Client: The target is a SufE family protein from Chloroflexota. Its site combines a helical face, including Asp17, Glu25, Asp32 and Tyr33, with loops near the N-terminus. The binder is a nanobody, and both chains are numbered sequentially, without an antibody scheme.

Target: MERLMTPKDYLETIAEDLADLTREEKLLTLRDYGEQLPPMDDTLKTEENMVPGCASATYIVCHHNPDGTLHFIGDSQSFISKGYIYVLTQAFNGCTPQELANSQDYVQAFAEKTGVRLSMIASRANVFERIYHFMQMKALAQ

Starting nanobody: DVQLQASGGGSVQAGGSLRLSCVASQNMGRSLTAGWYRQVPGSQRERVALIIGSIHIYAGSVEGRFTISRDNAKNSIYLQMNNLKPEDSAVYYCRALKRRSYWGQGTQVTVSS

This is the structural model for those sequences.
Amino acid sequence: MERLMTPKDYLETIAEDLADLTREEKLLTLRDYGEQLPPMDDTLKTEENMVPGCASATYIVCHHNPDGTLHFIGDSQSFISKGYIYVLTQAFNGCTPQELANSQDYVQAFAEKTGVRLSMIASRANVFERIYHFMQMKALAQ
Amino acid sequence: DVQLQASGGGSVQAGGSLRLSCVASQNMGRSLTAGWYRQVPGSQRERVALIIGSIHIYAGSVEGRFTISRDNAKNSIYLQMNNLKPEDSAVYYCRALKRRSYWGQGTQVTVSS
């Protein structure tokens, strides 16, 4: 029986899968990922759940499971950001707050290795890492 | 708790064809990534073909000869292998990724000259 992947193992696996894709193929993949997100109830699209500094409205909600693990849901007006949310929620749903807090280096390595750091022409910040940092903040707010 | 079962291997002459199948024991749900890998003894497992969402990727050595496909309704992944060469001989493993990688147990392909 194989063990569930840690966030590190999941992110490294995805990075290996994406390594040979062209930029266009990576964007199509992010779109396909984002289409897998469950719909977010509009009542959750509040200022408190909005990721600051994103050009497109982007929302993250964090729930604590009874066993102390985390469950995130998210949505965005940008299908690229929806794809980022998919990767991050697949990596971190079911993890502990400690695992989330300790994953900065793995998230940075993923962004560098896959080139998903490629900013929009007008972007001043890496949206992928910004969503990750907001997830950390939402996990602590409880 | 998901099992992948690979089948369709066998022995063929060079230039021949085989079709590999891989069936998941239960619905994989939102798995967007599926692939075929191969391994000869003493070497690392290498990627042959991969589907990620709408994208299909092939190793350079098989491009134009192999076609990966899947049927989500049947929880199945396929590899059509045409114009086989002796260097294609290997154990072929299917893979699906959800929140972890699931691997088939392998199916042997042997291509004789």
């Amino acid at each position: 029986m194989e063990r569930l992947m840690t966030p590190k193992d999941y992110l490294e696996t995805i990075a290996e899968d994406l390594a040979d894709l062209t930029r266009e193929e990576k964007l199509l993949t992010l779109r396909d990922y984002g289409e897998q997100l469950p719909p977010m109830d509009d009542t959750l699209k509040t200022e408190e759940n909005m990721v600051p500094g994103c050009a497109s409205a982007t929302y993250i909600v964090c729930h604590h499971n009874p066993d102390g693990t985390l469950h995130f849901i998210g949505d965005s007006q940008s299908f690229i950001s929806k794809g980022y949310i998919y990767v991050l929620t697949q990596a971190f749903n079911g993890c502990t707050p400690q695992e989330l807090a300790n994953s900065q280096d793995y998230v940075q390595a993923f962004a560098e290795k896959t080139g998903v750091r490629l900013s929009m022409i007008a972007s001043r910040a890496n949206v992928f890492e910004r969503i990750y940092h907001f997830m950390q903040m939402k996990a602590l707010a409880q | 708790d998901v099992q992948l079962q690979a089948s369709g291997g066998g022995s063929v002459q060079a230039g021949g064809s085989l079709r590999l199948s891989c069936v998941a024991s239960q619905n994989m749900g939102r798995s967007l990534t599926a692939g075929w890998y191969r391994q000869v003894p003493g070497s690392q497992r290498e990627r042959v073909a991969l589907i990620i969402g709408s994208i299909h990727i092939y190793a350079g050595s098989v491009e134009g000869r192999f076609t990966i496909s899947r049927d989500n309704a049947k929880n199945s992944i396929y590899l059509q292998m045409n114009n086989l060469k002796p260097e294609d001989s290997a154990v072929y493993y299917c893979r699906a990724l959800k929140r972890r990688s699931y691997w088939g147990q392998g199916t042997q392909v042997t291509v004789s000259s």

Consultant: Every structure and effect on binding here is computed from a prediction of the interface, not measured. Each variant is built on and compared with the working design, the best so far.

Client: What does Ile52Tyr + Lys98Val + Arg99Gln do?

Consultant: The modelled interface deteriorates sharply, with no reliable pose. In CDR2, Ile52 lies against the target's Asp17, Leu18 and Tyr33. In CDR3, Lys98 makes little contact, while Arg99 hydrogen-bonds to the target backbone at Gln90 and Asn93. Crowding by tyrosine or glutamine's shorter reach could be responsible.

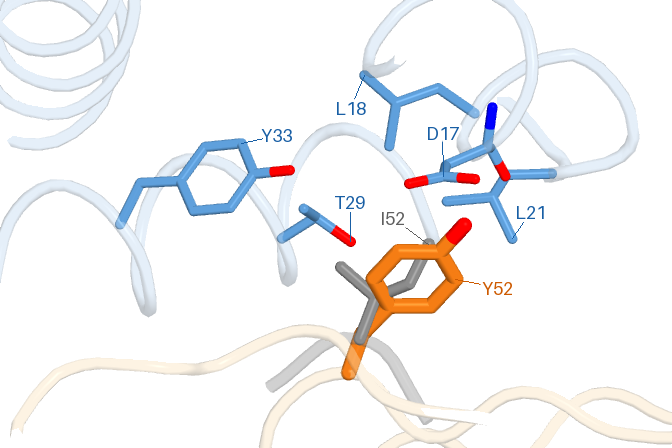
Ile52Tyr laid onto the earlier pose near target Asp17, Leu18 and Tyr33, with the old side chain gray, the new orange and target residues blue. In every panel, a dashed line is a polar contact in that particular model; some don't hold up in repeat predictions, and the text doesn't count them.

Client: And Leu32Trp + Ile55Val + Ser101Gly?

Consultant: That is expected to hurt badly. CDR1's Leu32 rests against the target's Tyr33 and Gln36, whereas tryptophan, perhaps too bulky, finds no lasting contact. Val55 keeps isoleucine's partners, target Glu25 and Leu28, and position 101 remains marginal.

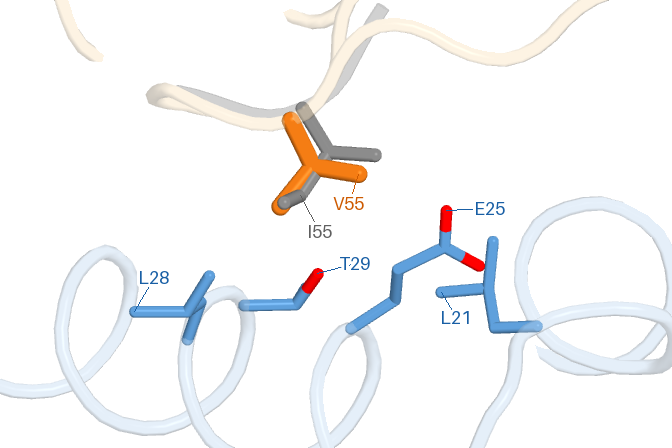
Ile55Val beside target Glu25 and Leu28.

Client: What about Gly53Met in CDR2?

Consultant: The modelled interface deteriorates. Glycine only grazes the target's Asp32, while methionine reaches Asp32, Tyr33 and Gln36. But the binder's Arg30 and Leu32 lose their contacts there, suggesting that the new side chain displaces CDR1.

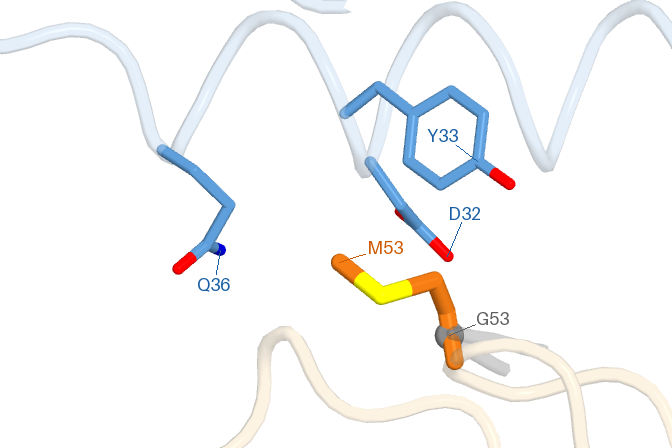
Gly53Met with target Asp32, Tyr33 and Gln36.

Client: How does Ile55Phe + Arg100Lys + Ser101Ile fare?

Consultant: It is expected to hurt. Phe55 adds contact with the target's Leu21 and Ile101 settles against Met5, but Lys100 largely loses arginine's hold on the target's N-terminus. CDR1 also leaves target Gln36. No single substitution can be blamed.

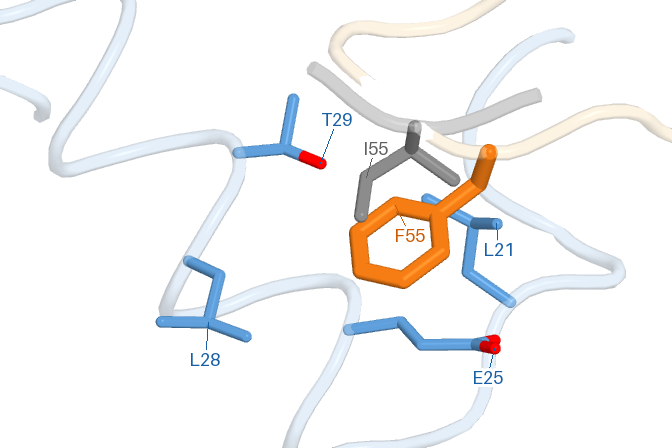
Ile55Phe near target Leu21, Glu25 and Leu28.

Client: And Leu50Ile, in CDR2?

Consultant: The modelled interface deteriorates greatly. Leucine sits against the target's Asp17, which isoleucine scarcely reaches. Branching closer to the backbone may fit poorly, though this small contact change hardly explains so large an effect.

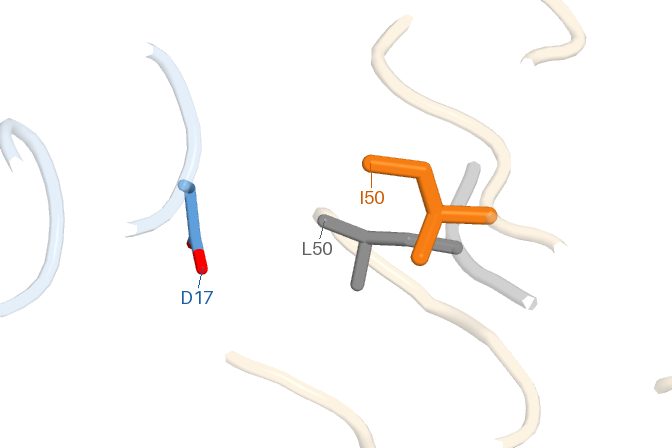
Leu50Ile beside target Asp17.

Client: What happens with Ser101Asp in CDR3?

Consultant: The modelled interface improves, and this becomes the working design. Serine only brushes the target's Met5 and Thr13, while aspartate rests against Met5. The binder's framework Arg47 gains a hydrogen bond to the backbone of target Asp17, although Ile52 leaves target Leu18. With no new salt bridge, the benefit may come from a subtle reseating.

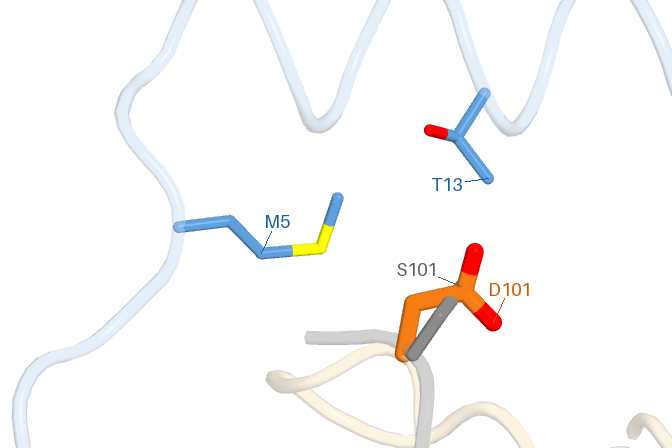
Ser101Asp near target Met5 and Thr13.

Client: What about Leu97Phe, also in CDR3?

Consultant: The prediction is essentially unchanged, so leucine stays. The ring extends contact from the target's Thr13 to Met5, Tyr10 and Ile14, but the binder's Arg47 loses its new hydrogen bond. These changes may offset each other.

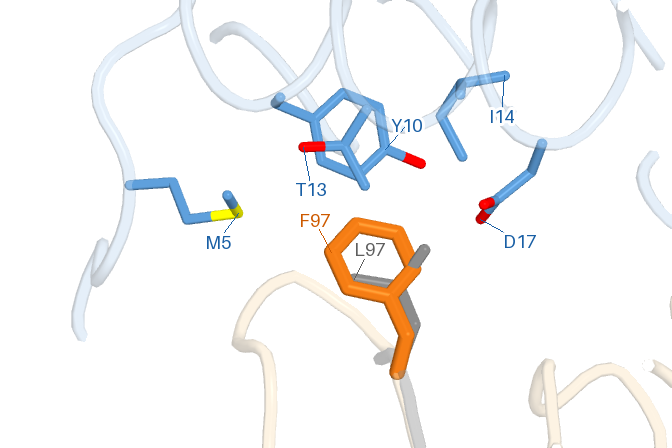
Leu97Phe among target Met5, Tyr10, Thr13 and Ile14.

Client: And Leu32Ala?

Consultant: That is expected to hurt. Leucine now nestles against the target's Tyr33, Gln36 and Tyr86, and alanine holds none of them. A methyl group is probably too short to reach this aromatic patch.

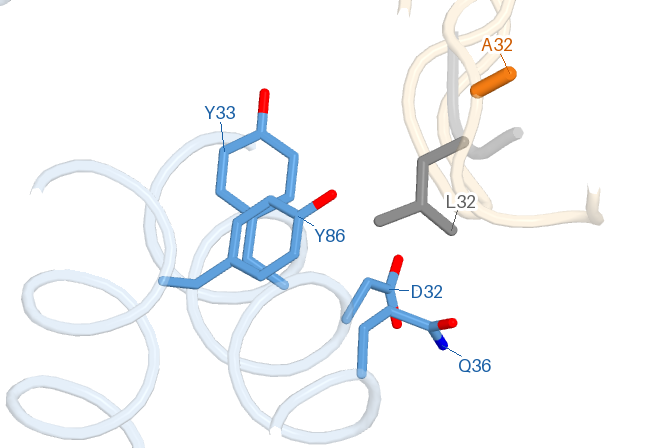
Leu32Ala facing target Tyr33, Gln36 and Tyr86.

Client: What does Ile57Leu do in CDR2?

Consultant: It makes no real difference to the modelled interface and is not kept. Both isomers lie against the target's Leu21, a hydrophobic contact that seems tolerant of either shape.

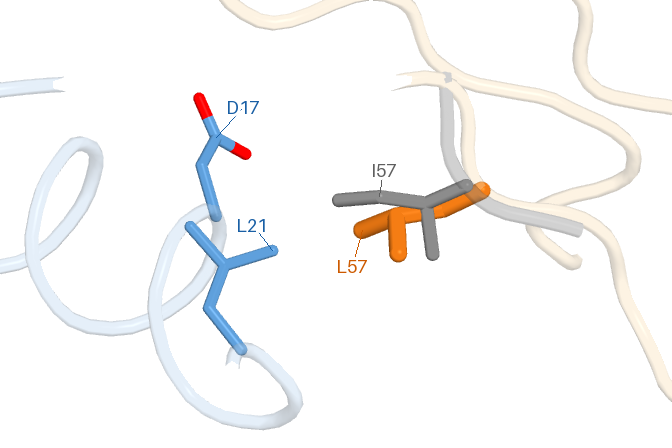
Ile57Leu near target Asp17 and Leu21.

Client: How about Arg30Ile + Ile52Pro + Arg100Asn?

Consultant: This is expected to help, and all three enter the working design. Asn100 trades arginine's salt bridge with the target's Glu2 for hydrogen bonds to Glu2 and the backbone of Arg3 and Met5. A short amide suits such exposed backbone. The binder's Arg99 also swaps a backbone bond from target Asn93 to Met5. Pro52 touches target Thr29 instead of Asp17 and Tyr33, while Ile30 has no steady partner. The credit belongs to the set.

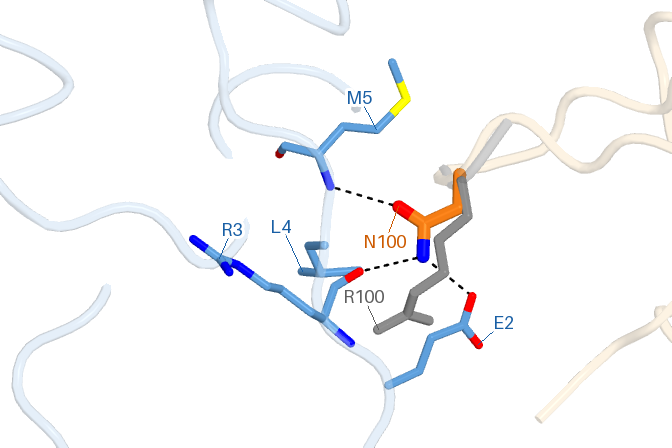
Arg100Asn along target Glu2, Arg3, Leu4 and Met5.

Client: And Gly53Asn?

Consultant: The modelled interface deteriorates markedly. Asparagine presses against the target's Asp32, but the binder's Leu32, Leu50 and Ile55 lose contact with target Gln36, Asp17 and Glu25, respectively. As with methionine, a side chain here seems to unseat its neighbors.

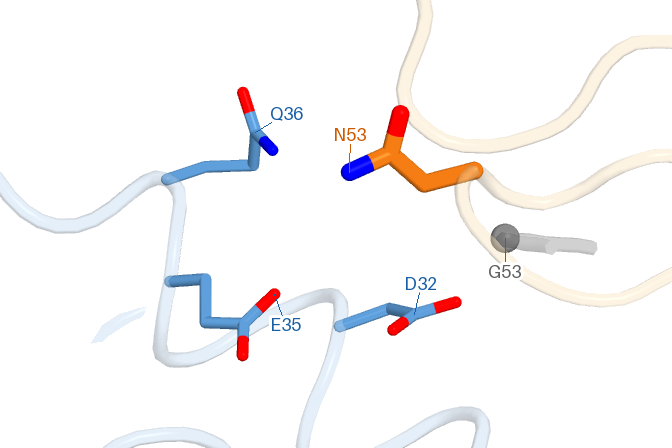
Gly53Asn near target Asp32, Glu35 and Gln36.

Client: What about Gly53Ser + Ile57Leu + Tyr102Ser?

Consultant: It is expected to hurt severely, and no dependable pose emerges. The variant removes both the glycine and CDR3's Tyr102, which hydrogen-bonds to the target's Glu2. Since Ile57Leu was neutral earlier, the serines are likelier causes.

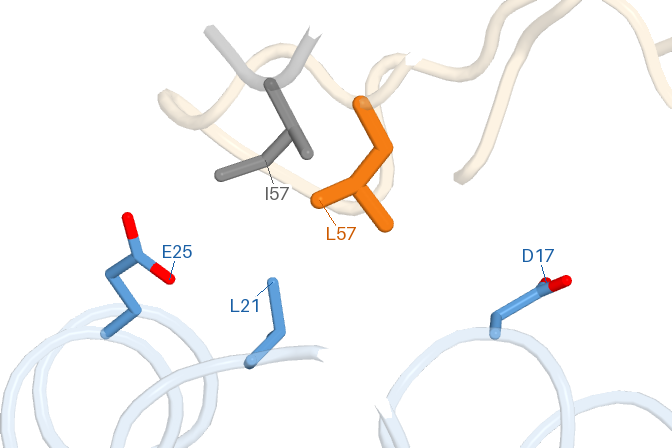
Ile57Leu near target Asp17, Leu21 and Glu25.

Client: And Thr33Ile + Ser54Val + Arg95Lys?

Consultant: A large deterioration is predicted, with the binder's placement uncertain. CDR2's Ser54 hydrogen-bonds to the target's Asp32, and valine lacks its hydroxyl. CDR3's Arg95 forms a salt bridge with target Asp17, which CDR1's Thr33 grazes. Lysine keeps the charge but may miss the geometry, though its effect is not isolated.

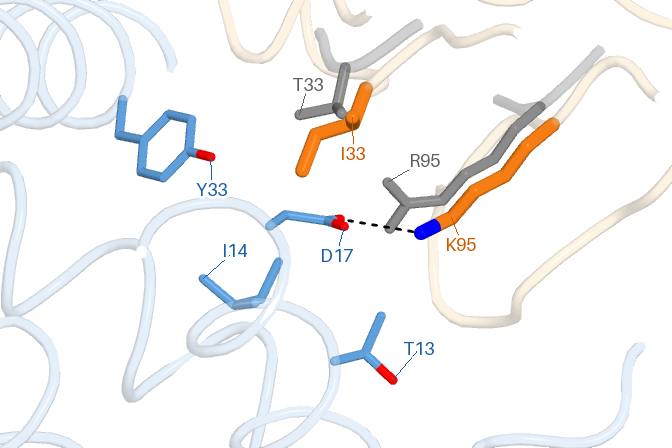
Arg95Lys and Thr33Ile near target Thr13, Ile14, Asp17 and Tyr33.

Client: What does Ile55Val do alone?

Consultant: The modelled interface holds level, and isoleucine stays. Valine keeps the contacts with the target's Glu25 and Leu28, so the extra carbon appears dispensable. That suggests the earlier variant containing it suffered from its other substitutions.

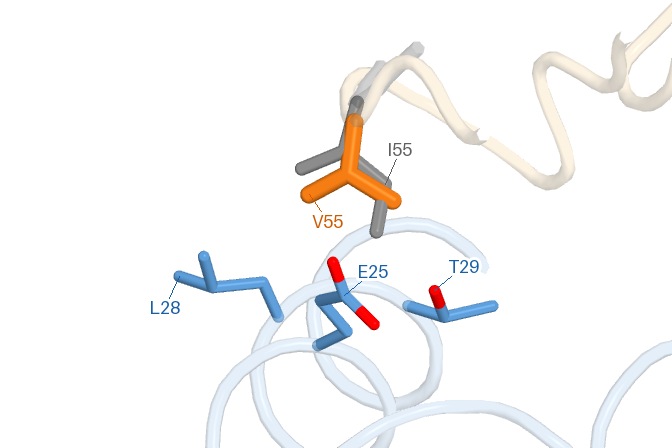
Ile55Val beside target Glu25, Leu28 and Thr29.

Client: How does Ile55Leu + Asn100Pro + Asp101Tyr fare?

Consultant: It is expected to hurt greatly, leaving no trustworthy pose. Proline cannot reproduce Asn100's hydrogen bonds to the target's N-terminus, tyrosine adds bulk beside target Met5, and leucine reshapes the contact with target Leu28. Any of these could contribute.

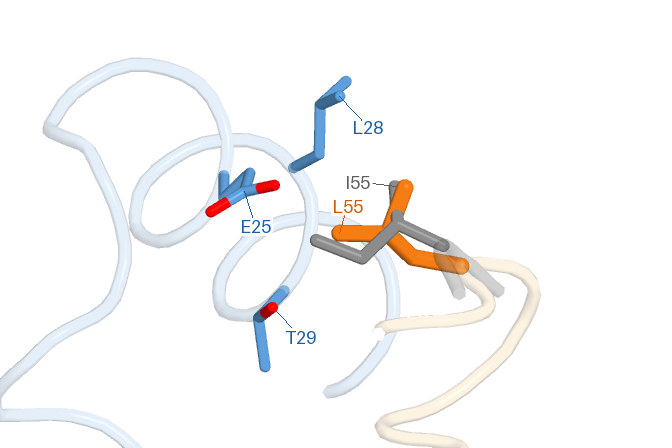
Ile55Leu near target Glu25, Leu28 and Thr29.

Client: And Leu32Asn + Arg95Thr + Tyr102Asn?

Consultant: The modelled interface deteriorates drastically, and the pose is unresolved. Position 32 turns polar opposite the target's tyrosines, threonine cannot form the salt bridge to target Asp17, and the ring beside target Glu2 disappears. Their separate costs are unknown.

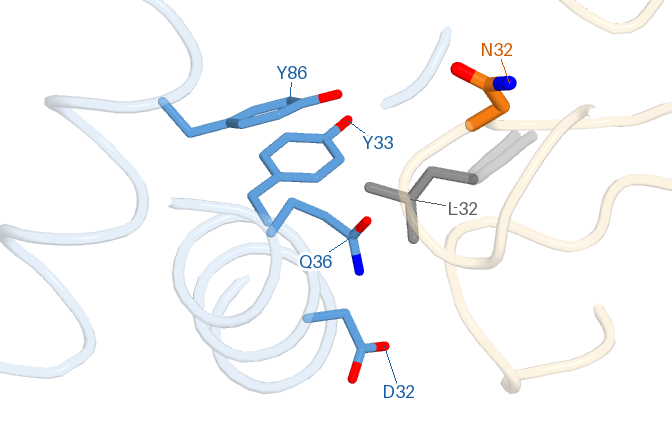
Leu32Asn laid onto the earlier pose near target Tyr33, Gln36 and Tyr86.

Client: What about Ser54Ala + Asn100Leu + Asp101Glu?

Consultant: Expect it to hurt substantially. Ala54 keeps the backbone hydrogen bond to the target's Asp32 but loses the hydroxyl's. Leu100 touches target Glu2 and Leu4 without hydrogen bonding, and Glu101 only skims Met5 and Thr13. The binder's Leu32 also leaves its patch, although Ser31 gains a bond to target Gln36. The lost polar contacts plausibly contribute.

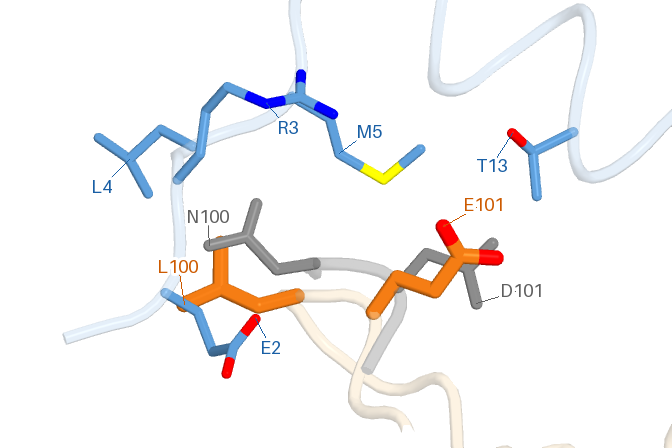
Asn100Leu and Asp101Glu near target Glu2, Leu4, Met5 and Thr13.

Client: Which design comes out best?

Consultant: The one carrying Arg30Ile + Ile52Pro + Arg100Asn + Ser101Asp. Its interface is confidently predicted and improves on the start.

Final nanobody: DVQLQASGGGSVQAGGSLRLSCVASQNMGISLTAGWYRQVPGSQRERVALIPGSIHIYAGSVEGRFTISRDNAKNSIYLQMNNLKPEDSAVYYCRALKRNDYWGQGTQVTVSS

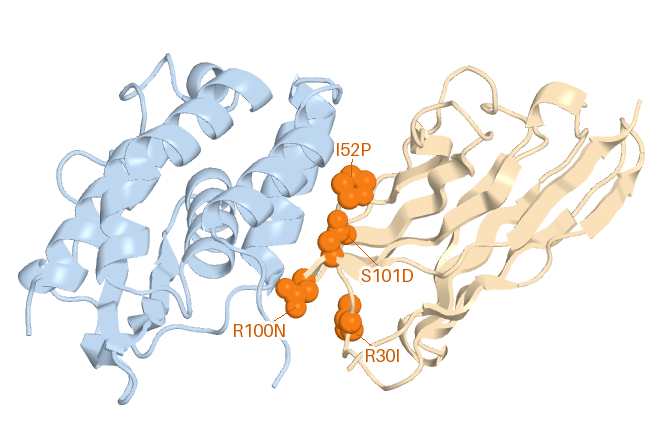
The whole final complex, with the target pale blue, the binder pale orange and side chains that differ from the start as orange spheres.

Client: So what does this target want from a binder?

Consultant: The predictions favor polar partners for its acidic helical face: Arg95 for target Asp17, Arg47 for target Asp20 and Ser54 for target Asp32. Its N-terminal loop suits hydrogen bonding from the binder's Arg99, Asn100 and Tyr102, with Asp101 against target Met5. Of these, only Asp101 is supported by a single substitution.

Alongside them, the predictions favor well-fitted aliphatic side chains: Leu32 against the target's tyrosines, Leu50 against target Asp17, and Ile55 and Ile57 by target Leu28 and Leu21. Valine at 55, leucine at 57 and phenylalanine at 97 appear tolerated. They argue against giving Gly53 a side chain, shrinking Leu32, putting isoleucine at 50, or stripping several polar contacts together. Added contact alone is not expected to help when it dislodges the neighbors.